The target is a GST N-terminal domain-containing protein.

Target sequence: MTVHADDLALYHHELCGFCMRVRSVMERLGLTMEMRDIRREPGHRQALIEDGGRGMVPCLLITSPDGTQTWLYESSDIIAYLVERFGTAGEAARG

Starting minibinder sequence: DNNGVDVPGMSEDEAVDLLARIYRRFMGMPLEDLKNLVRRVAEIPDRREAFEYLREDALKMTPSDARLMIRVARRALRLAYARR

Here is the predicted structure of the unmutated complex.
């Protein structure tokens, strides 16, 4: 079963090791979201720098219902957020 | 026999393995998957582009591991691109 998160976007590229770690977790969770590839779309790298504050990937953009944006940059923090929100009790217990 | 010990002449496969083991310190992923990532980066036609991807990952590591990552990446790419 696949879940699509309309409030999330992942800044990444296909040859980034830490991005690969995040994408692997997304696949395990059956989770999809908007994928902003900074290698294919140069404007995404510019948005990271100007709006997020750093031109680094992976970065998870979280948009709250009131429009507030959170730019989460560390792959371990991103993974913890995704597992907490989209993981099941059984998946979390398996570790 | 000096291959893969403390002697100059590290093979491309040995350099890929070492890079993947550096990555593994920071990721909970199988070593073979990390080796495949490194191999895909080394297949990029533009050597400078390949190095930049590895350098970008190194910047997310501790300073000492980043320095090691960069040194091994330079060696791995030098070996890979010398065959072309």
């Amino acid at each position: 079963m696949t879940v699509h998160a309309d409030d999330l976007a992942l800044y990444h590229h296909e040859l980034c090791g830490f991005c690969m770690r995040v994408r692997s977790v997304m696949e395990r969770l059956g989770l999809t979201m908007e994928m902003r590839d900074i290698r294919r779309e140069p404007g995404h790298r510019q948005a990271l720098i100007e709006d997020g504050g750093r031109g680094m990937v992976p970065c998870l953009l979280i948009t709250s219902p009131d429009g507030t944006q959170t730019w989460l940059y560390e792959s371990s923090d991103i993974i913890a957020y995704l597992v907490e929100r989209f993981g099941t009790a059984g998946e979390a217990a398996r570790g | 026999d000096n291959n893969g010990v403390d002697v100059p002449g590290m093979s491309e496969d040995e350099a890929v393995d070492l890079l993947a083991r550096i990555y593994r310190r920071f990721m909970g992923m199988p070593l073979e998957d990390l080796k495949n990532l490194v191999r895909r980066v080394a297949e990029i036609p533009d050597r400078r582009e390949a190095f930049e991807y590895l350098r970008e990952d190194a910047l997310k590591m501790t300073p000492s591991d980043a320095r090691l990552m960069i040194r091994v990446a330079r060696r791995a790419l030098r070996l890979a691109y010398a065959r072309r």

All structures and effects on binding described here are computed, not measured by experiment.

Round 1 takes the starting sequence as the template, meaning the best design so far, and makes the replacement E56→K. In the binder's helix 3, E56 forms a salt bridge with target R45. Bearing E56→K, the binder is predicted to bind the target much less strongly. No reliable bound structure emerges. The likely reason is that lysine turns an attraction to the arginine into a repulsion. The template keeps E56.

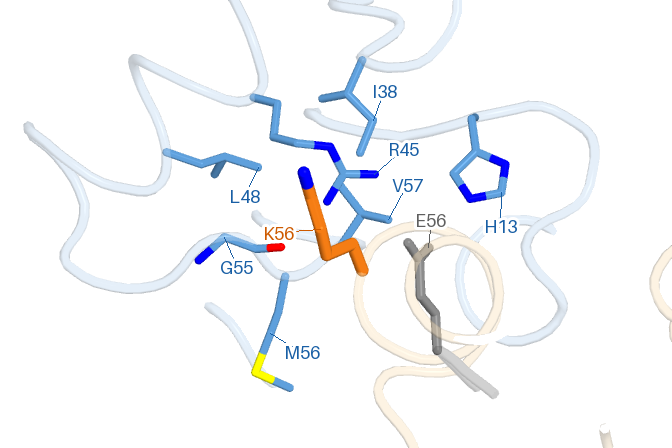
E56→K is laid onto the template's pose near target R45, with the old side chain in gray, the new one in orange and target residues in blue. Dashes in these pictures mark polar contacts in a single prediction; the text counts only contacts that most of the models share.

Round 2 makes Y53→E in helix 3. The tyrosine rests against target H13, L15 and R39 and hydrogen-bonds to R39. With Y53→E, the modelled binder appears to bind less tightly, and Y53 stays. The glutamate hydrogen-bonds to target H13 and forms a salt bridge with target R39. Binder E56 also pairs with that arginine, and the backbone of binder M27 hydrogen-bonds to target R21. These polar gains apparently cannot repay the loss of the ring's packing.

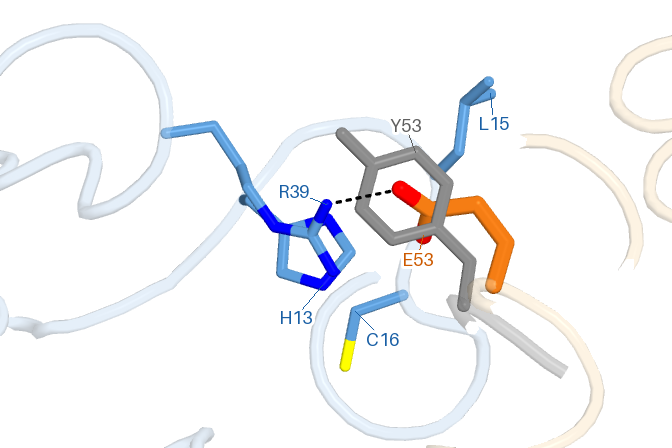
Y53→E is shown with target H13, L15, C16 and R39.

Round 3 makes M29→R in the loop after helix 1, where the methionine lies against target M20 and R21. In predicted binding, the variant is severely impaired, and it is dropped. It cannot be placed on the target with confidence. Arginine probably fits poorly on two grounds: it puts a charge against a nonpolar methionine, and it brings that charge close to another arginine.

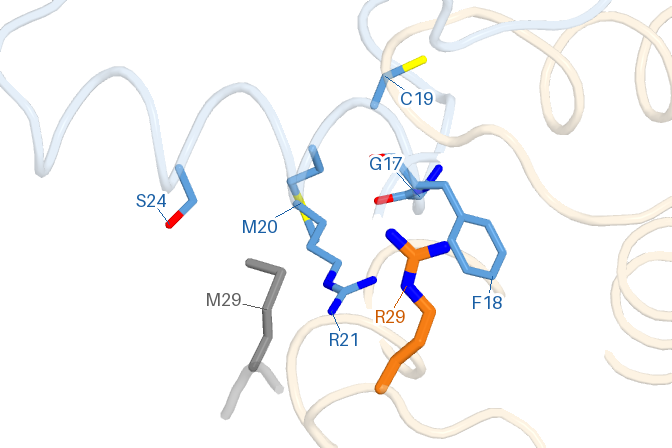
M29→R is laid onto the template's pose near target M20, R21 and S24.

Round 4 makes D33→F in helix 2, where the aspartate only grazes target M20. Relative to the template, computed affinity decreases, so D33 remains. The phenylalanine does settle against target M20, and the contacts do not explain the decline. An added hydrophobic contact is no guarantee of a gain.

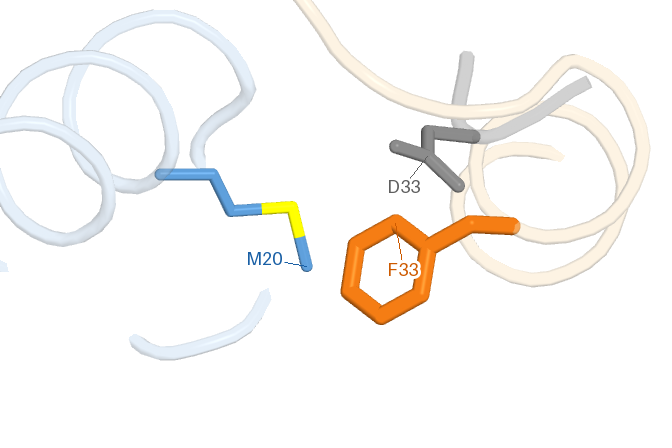
D33→F is shown beside target M20.

Round 5 makes I44→L in the loop after helix 2, where the isoleucine contacts target L15. The predicted effect on binding is an improvement, and L44 enters the template. Leucine touches the same target residue. The two side chains are equal in size but branch at different carbons, so leucine may fit that surface, or the binder's own loop, more comfortably.

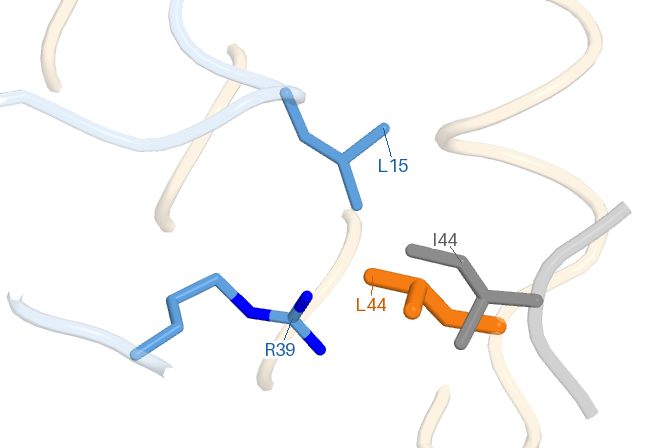
I44→L is shown with target L15 and R39.

Round 6 makes M27→Y in the loop after helix 1. The methionine lies across target G17, F18 and R21. Bearing M27→Y, the binder is expected to bind far less strongly, and M27 is retained. The tyrosine contacts target F18 and R21 and hydrogen-bonds to the backbone of target G17, but binder F26 and M61 both lose their hold on F18. In this template, the rigid ring seems to be accommodated at the expense of other side chains.

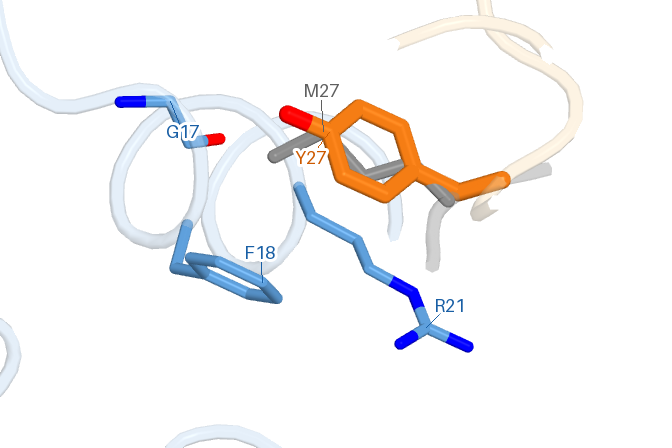
M27→Y is shown with target G17, F18 and R21.

Round 7 makes V41→F in helix 2, where the valine sits against target L15. With V41→F, the binder appears in the prediction to bind much less tightly, so V41 stays. Phenylalanine still touches target L15, and the contacts alone give no explanation. Binder L37, L44 and Y53 also gather around that leucine, which may leave too little room for a ring.

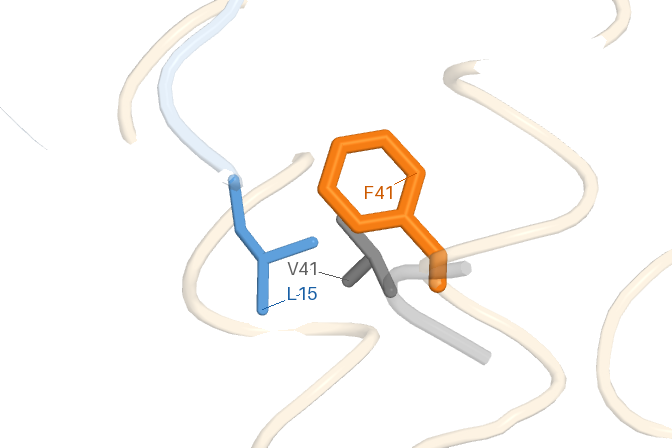
V41→F is shown beside target L15.

Round 8 makes G28→P in the loop after helix 1. The glycine has no lasting contact with the target. In modelled binding, the variant is improved, and the template now carries G28→P/I44→L. The proline only brushes target R21. Because proline restricts a backbone that glycine leaves flexible, it plausibly helps by holding its binder neighbours, M27 and M29, ready for contact.

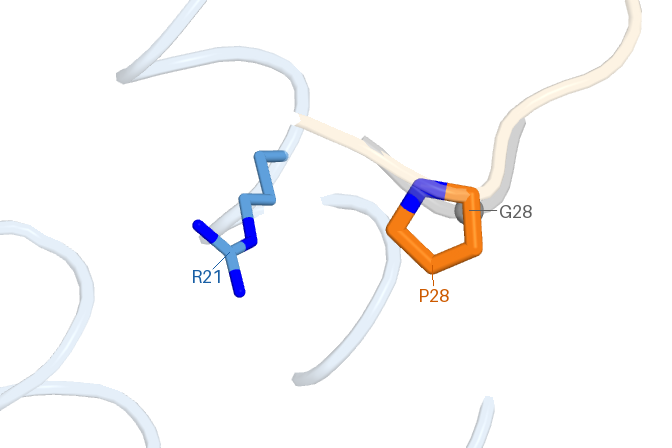
G28→P is shown beside target R21.

Round 9 makes Y53→W, replacing the tyrosine that covers target H13, L15 and R39 and hydrogen-bonds to R39. Predicted affinity stays near that of the template, which keeps Y53. Tryptophan contacts target H13, I38 and R39, giving up L15 and the hydrogen bond. Elsewhere, binder Y23 gains packing with target G17, binder D57 meets target C16, and binder E56 regains its salt bridge with target R45. Gains and losses seem to cancel. Taken with round 2, this suggests that a broad aromatic surface matters most here.

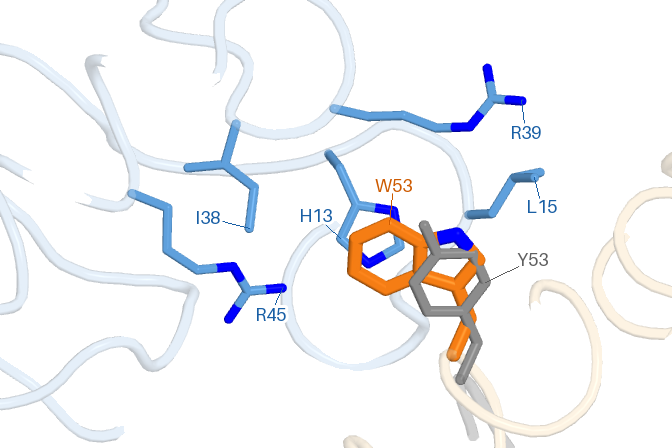
Y53→W is shown with target H13, L15, I38 and R39.

Round 10 makes K60→M in helix 3. The lysine lies along target F18 and hydrogen-bonds to the backbone of target V57. Judged against the template, the computed effect on binding is about neutral, and the replacement is not adopted. Methionine loses the hydrogen bond but touches both F18 and M56 of the target. Much of the lysine's contribution may therefore come from its hydrocarbon stem.

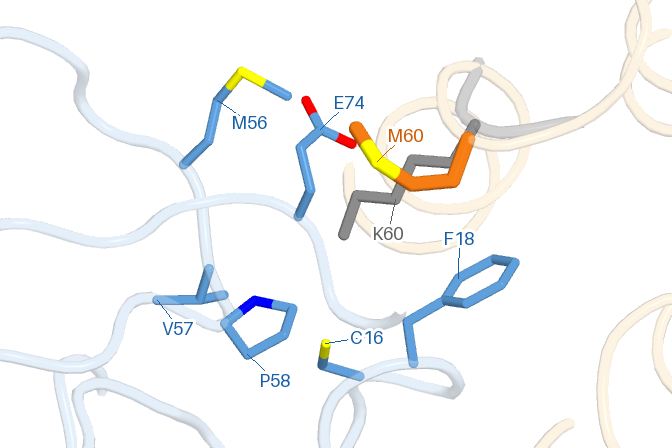
K60→M is shown with target F18, M56 and V57.

Round 11 makes K60→H, again replacing the contact with target F18 and the hydrogen bond to target V57. Bearing K60→H, the binder is predicted to bind with essentially unchanged strength, so K60 remains. Histidine keeps the F18 contact and hydrogen-bonds to target E74. All three side chains tried here lean on target F18, which probably explains why they are interchangeable.

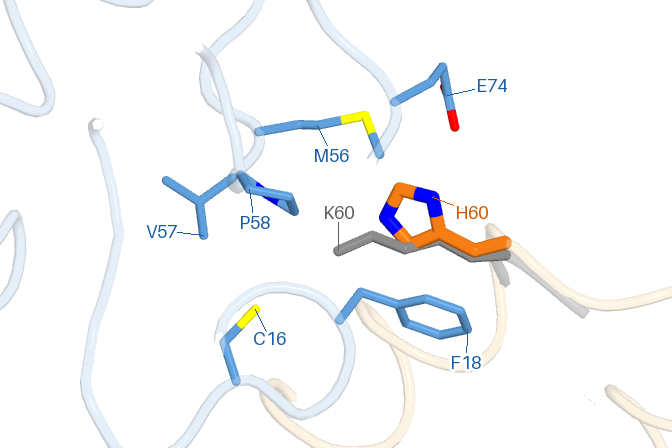
K60→H is shown with target F18, V57 and E74.

Round 12 makes E49→W in helix 3, where the glutamate forms a salt bridge with target R39. With E49→W, the modelled binder appears to bind less tightly, and E49 is kept. The tryptophan finds no consistent partner on the target. The binder seems to give up a charge pair and receive nothing in return.

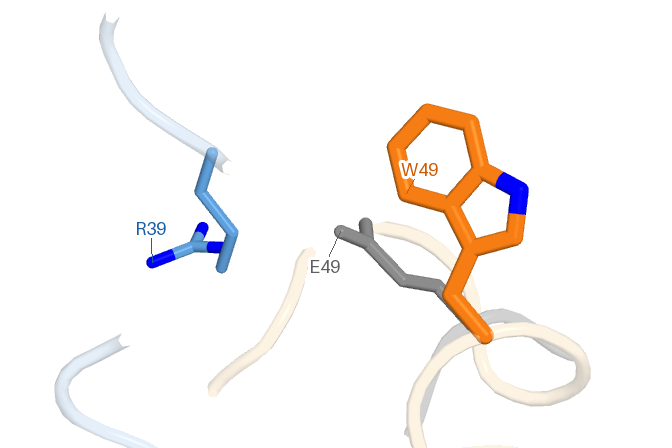
E49→W is shown beside target R39.

Round 13 makes Y23→R in helix 1, where the tyrosine makes only glancing contact with target G17. In computed binding, the variant is greatly impaired, and it is set aside. The prediction gives no dependable complex. So light a contact hardly explains so large an effect. The ring may support the binder's own fold, or a charge may be costly this close to the target's helix.

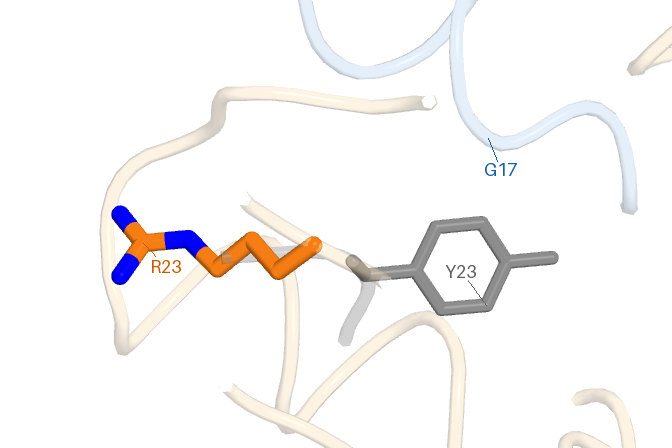
Y23→R is shown beside target G17.

Round 14 makes D57→T in helix 3. The aspartate hydrogen-bonds to the backbone of target G17 and rests against target F18. Predicted affinity falls sharply from that of the template, which keeps D57. Threonine lacks the hydrogen bond and scarcely reaches F18. Binder F26 also loses target F18, binder M29 loses target S24, and binder K60 loses its bond to target V57. New salt bridges, from binder R40 to target E14 and from binder K60 to target E74, do not compensate. Target G17 lies at the start of a helix, where free backbone NH groups welcome a carboxylate, so the aspartate probably anchors the surrounding contacts.

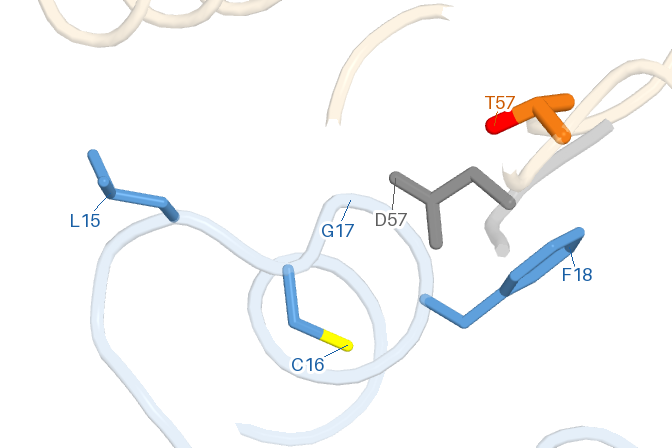
D57→T is shown with target L15, C16, G17 and F18.

Round 15 makes Y23→E, at the helix 1 tyrosine that skims target G17. The expected effect on binding is a large reduction, and Y23 stays. Again no trustworthy bound arrangement is found. Since both charges fare badly here, the likely cause is the loss of the ring or the burial of a charge of either sign.

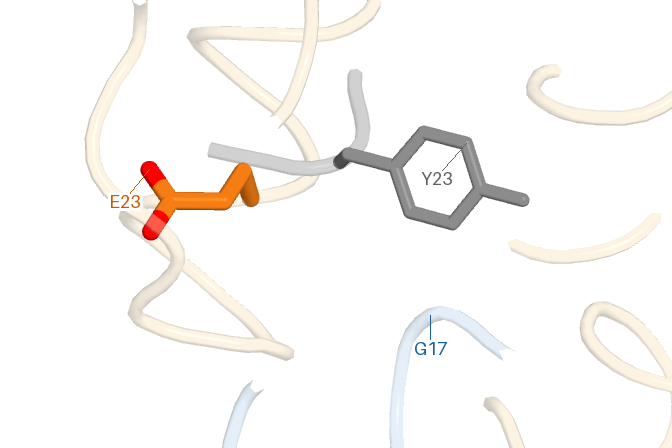
Y23→E is shown beside target G17.

Round 16 makes F26→Q in helix 1, where the phenylalanine presses against target F18. Bearing F26→Q, the binder is predicted to bind more strongly, and the template becomes F26→Q/G28→P/I44→L. Glutamine preserves the F18 contact, and binder K60 gains one with target M56. A slimmer, more flexible side chain may let the binder settle better around the target's ring. An aromatic residue on the target does not always need an aromatic partner.

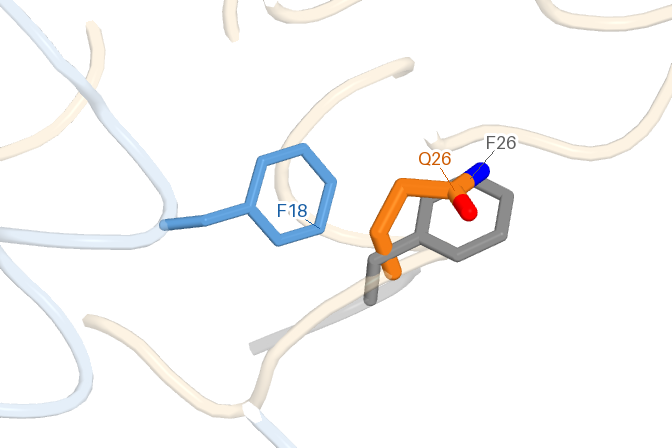
F26→Q is shown beside target F18.

Round 17 makes Y53→W on this new template. The tyrosine still contacts target H13, L15 and R39, with a hydrogen bond to R39. With Y53→W, the modelled binder appears to bind about as tightly, and Y53 is retained. As in round 9, tryptophan covers target H13, I38 and R39, while binder Y23 and D57 gain contact with target G17 and C16, respectively. The two aromatic residues again seem to offer equivalent packing.

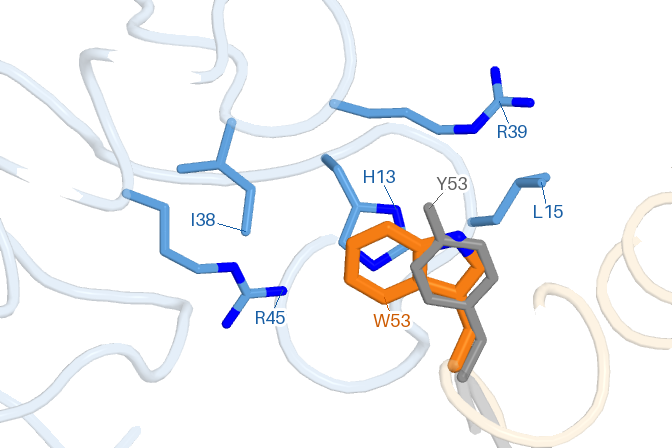
Y53→W is shown among target H13, L15, I38, R39 and R45.

Round 18 makes D57→E, at the aspartate that bonds to the backbone of target G17 and touches target F18. In predicted binding, the variant is heavily impaired, and D57 remains. No convincing placement on the target is obtained. Glutamate keeps the charge but is longer by one methylene group. Together with the threonine result, this suggests that the site needs a carboxylate held at just the reach of aspartate.

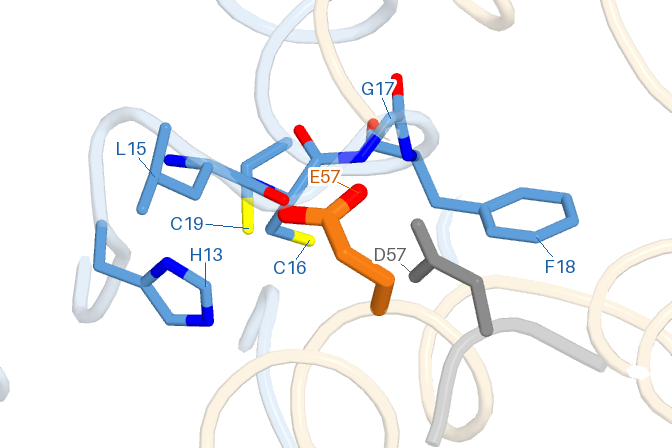
D57→E is laid onto the template's pose near target C16, G17 and F18.

Round 19 makes M27→Y on the current template, where the methionine still spans target G17, F18 and R21. Computed affinity is roughly maintained, and the template keeps M27. Tyrosine contacts all three residues and hydrogen-bonds to the G17 backbone. Binder Y23 gains packing with target G17, while binder P28 and M29 lose target R21. The same replacement is very costly in round 6, and the two templates differ by F26→Q/G28→P. More room at position 26 or a reshaped loop could explain the tolerance, but the comparison does not separate the two.

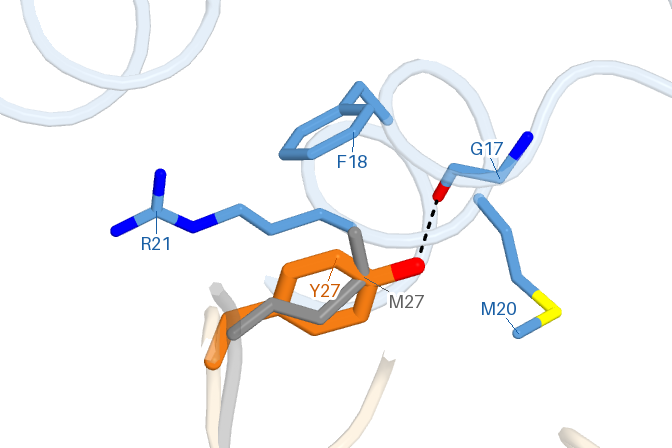
M27→Y is shown with target G17, F18, M20 and R21.

The best design of the series carries F26→Q/G28→P/I44→L. It is predicted to bind far better than the starting design, and its interface is modelled with confidence.

Final sequence: DNNGVDVPGMSEDEAVDLLARIYRRQMPMPLEDLKNLVRRVAELPDRREAFEYLREDALKMTPSDARLMIRVARRALRLAYARR

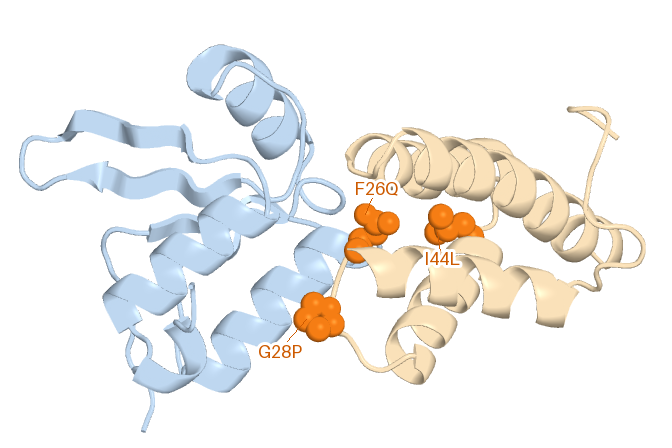
The whole final complex is shown with the target in pale blue, the binder in pale orange and the side chains of F26→Q/G28→P/I44→L as orange spheres.

For this target, the predictions favor a binder that fits closely around three nonpolar side chains, L15, F18 and M20. Target L15 is met by binder L37, V41, L44 and Y53, target F18 by binder Q26, M27, D57, K60 and M61, and target M20 by binder M29, L34 and L37. Shape appears to count for more than bulk: the binder does better with valine than phenylalanine at 41, with leucine than isoleucine at 44, and with glutamine than phenylalanine at 26. In the loop, the predictions favor proline at 28 between methionines at 27 and 29, with tyrosine at 27 tolerated only in the later template. Position 53 suits an aromatic ring, either tyrosine or tryptophan, and position 60 accepts lysine, methionine or histidine, each reaching target F18. Positions 34, 37 and 61 are not varied, so their preferences are unknown.

Among polar contacts, the predictions favor aspartate at binder position 57 for the backbone of target G17, and glutamate at 56 for target R45. Glutamate is also preferred to tryptophan at 49, although its salt bridge with target R39 is not among the final design's main contacts. The replacements to avoid in the binder are a charged residue at 23, a positive charge at 29 or 56, glutamate in place of the ring at 53, a bulky aromatic at 33, 41 or 49, and threonine or even the closely related glutamate at 57.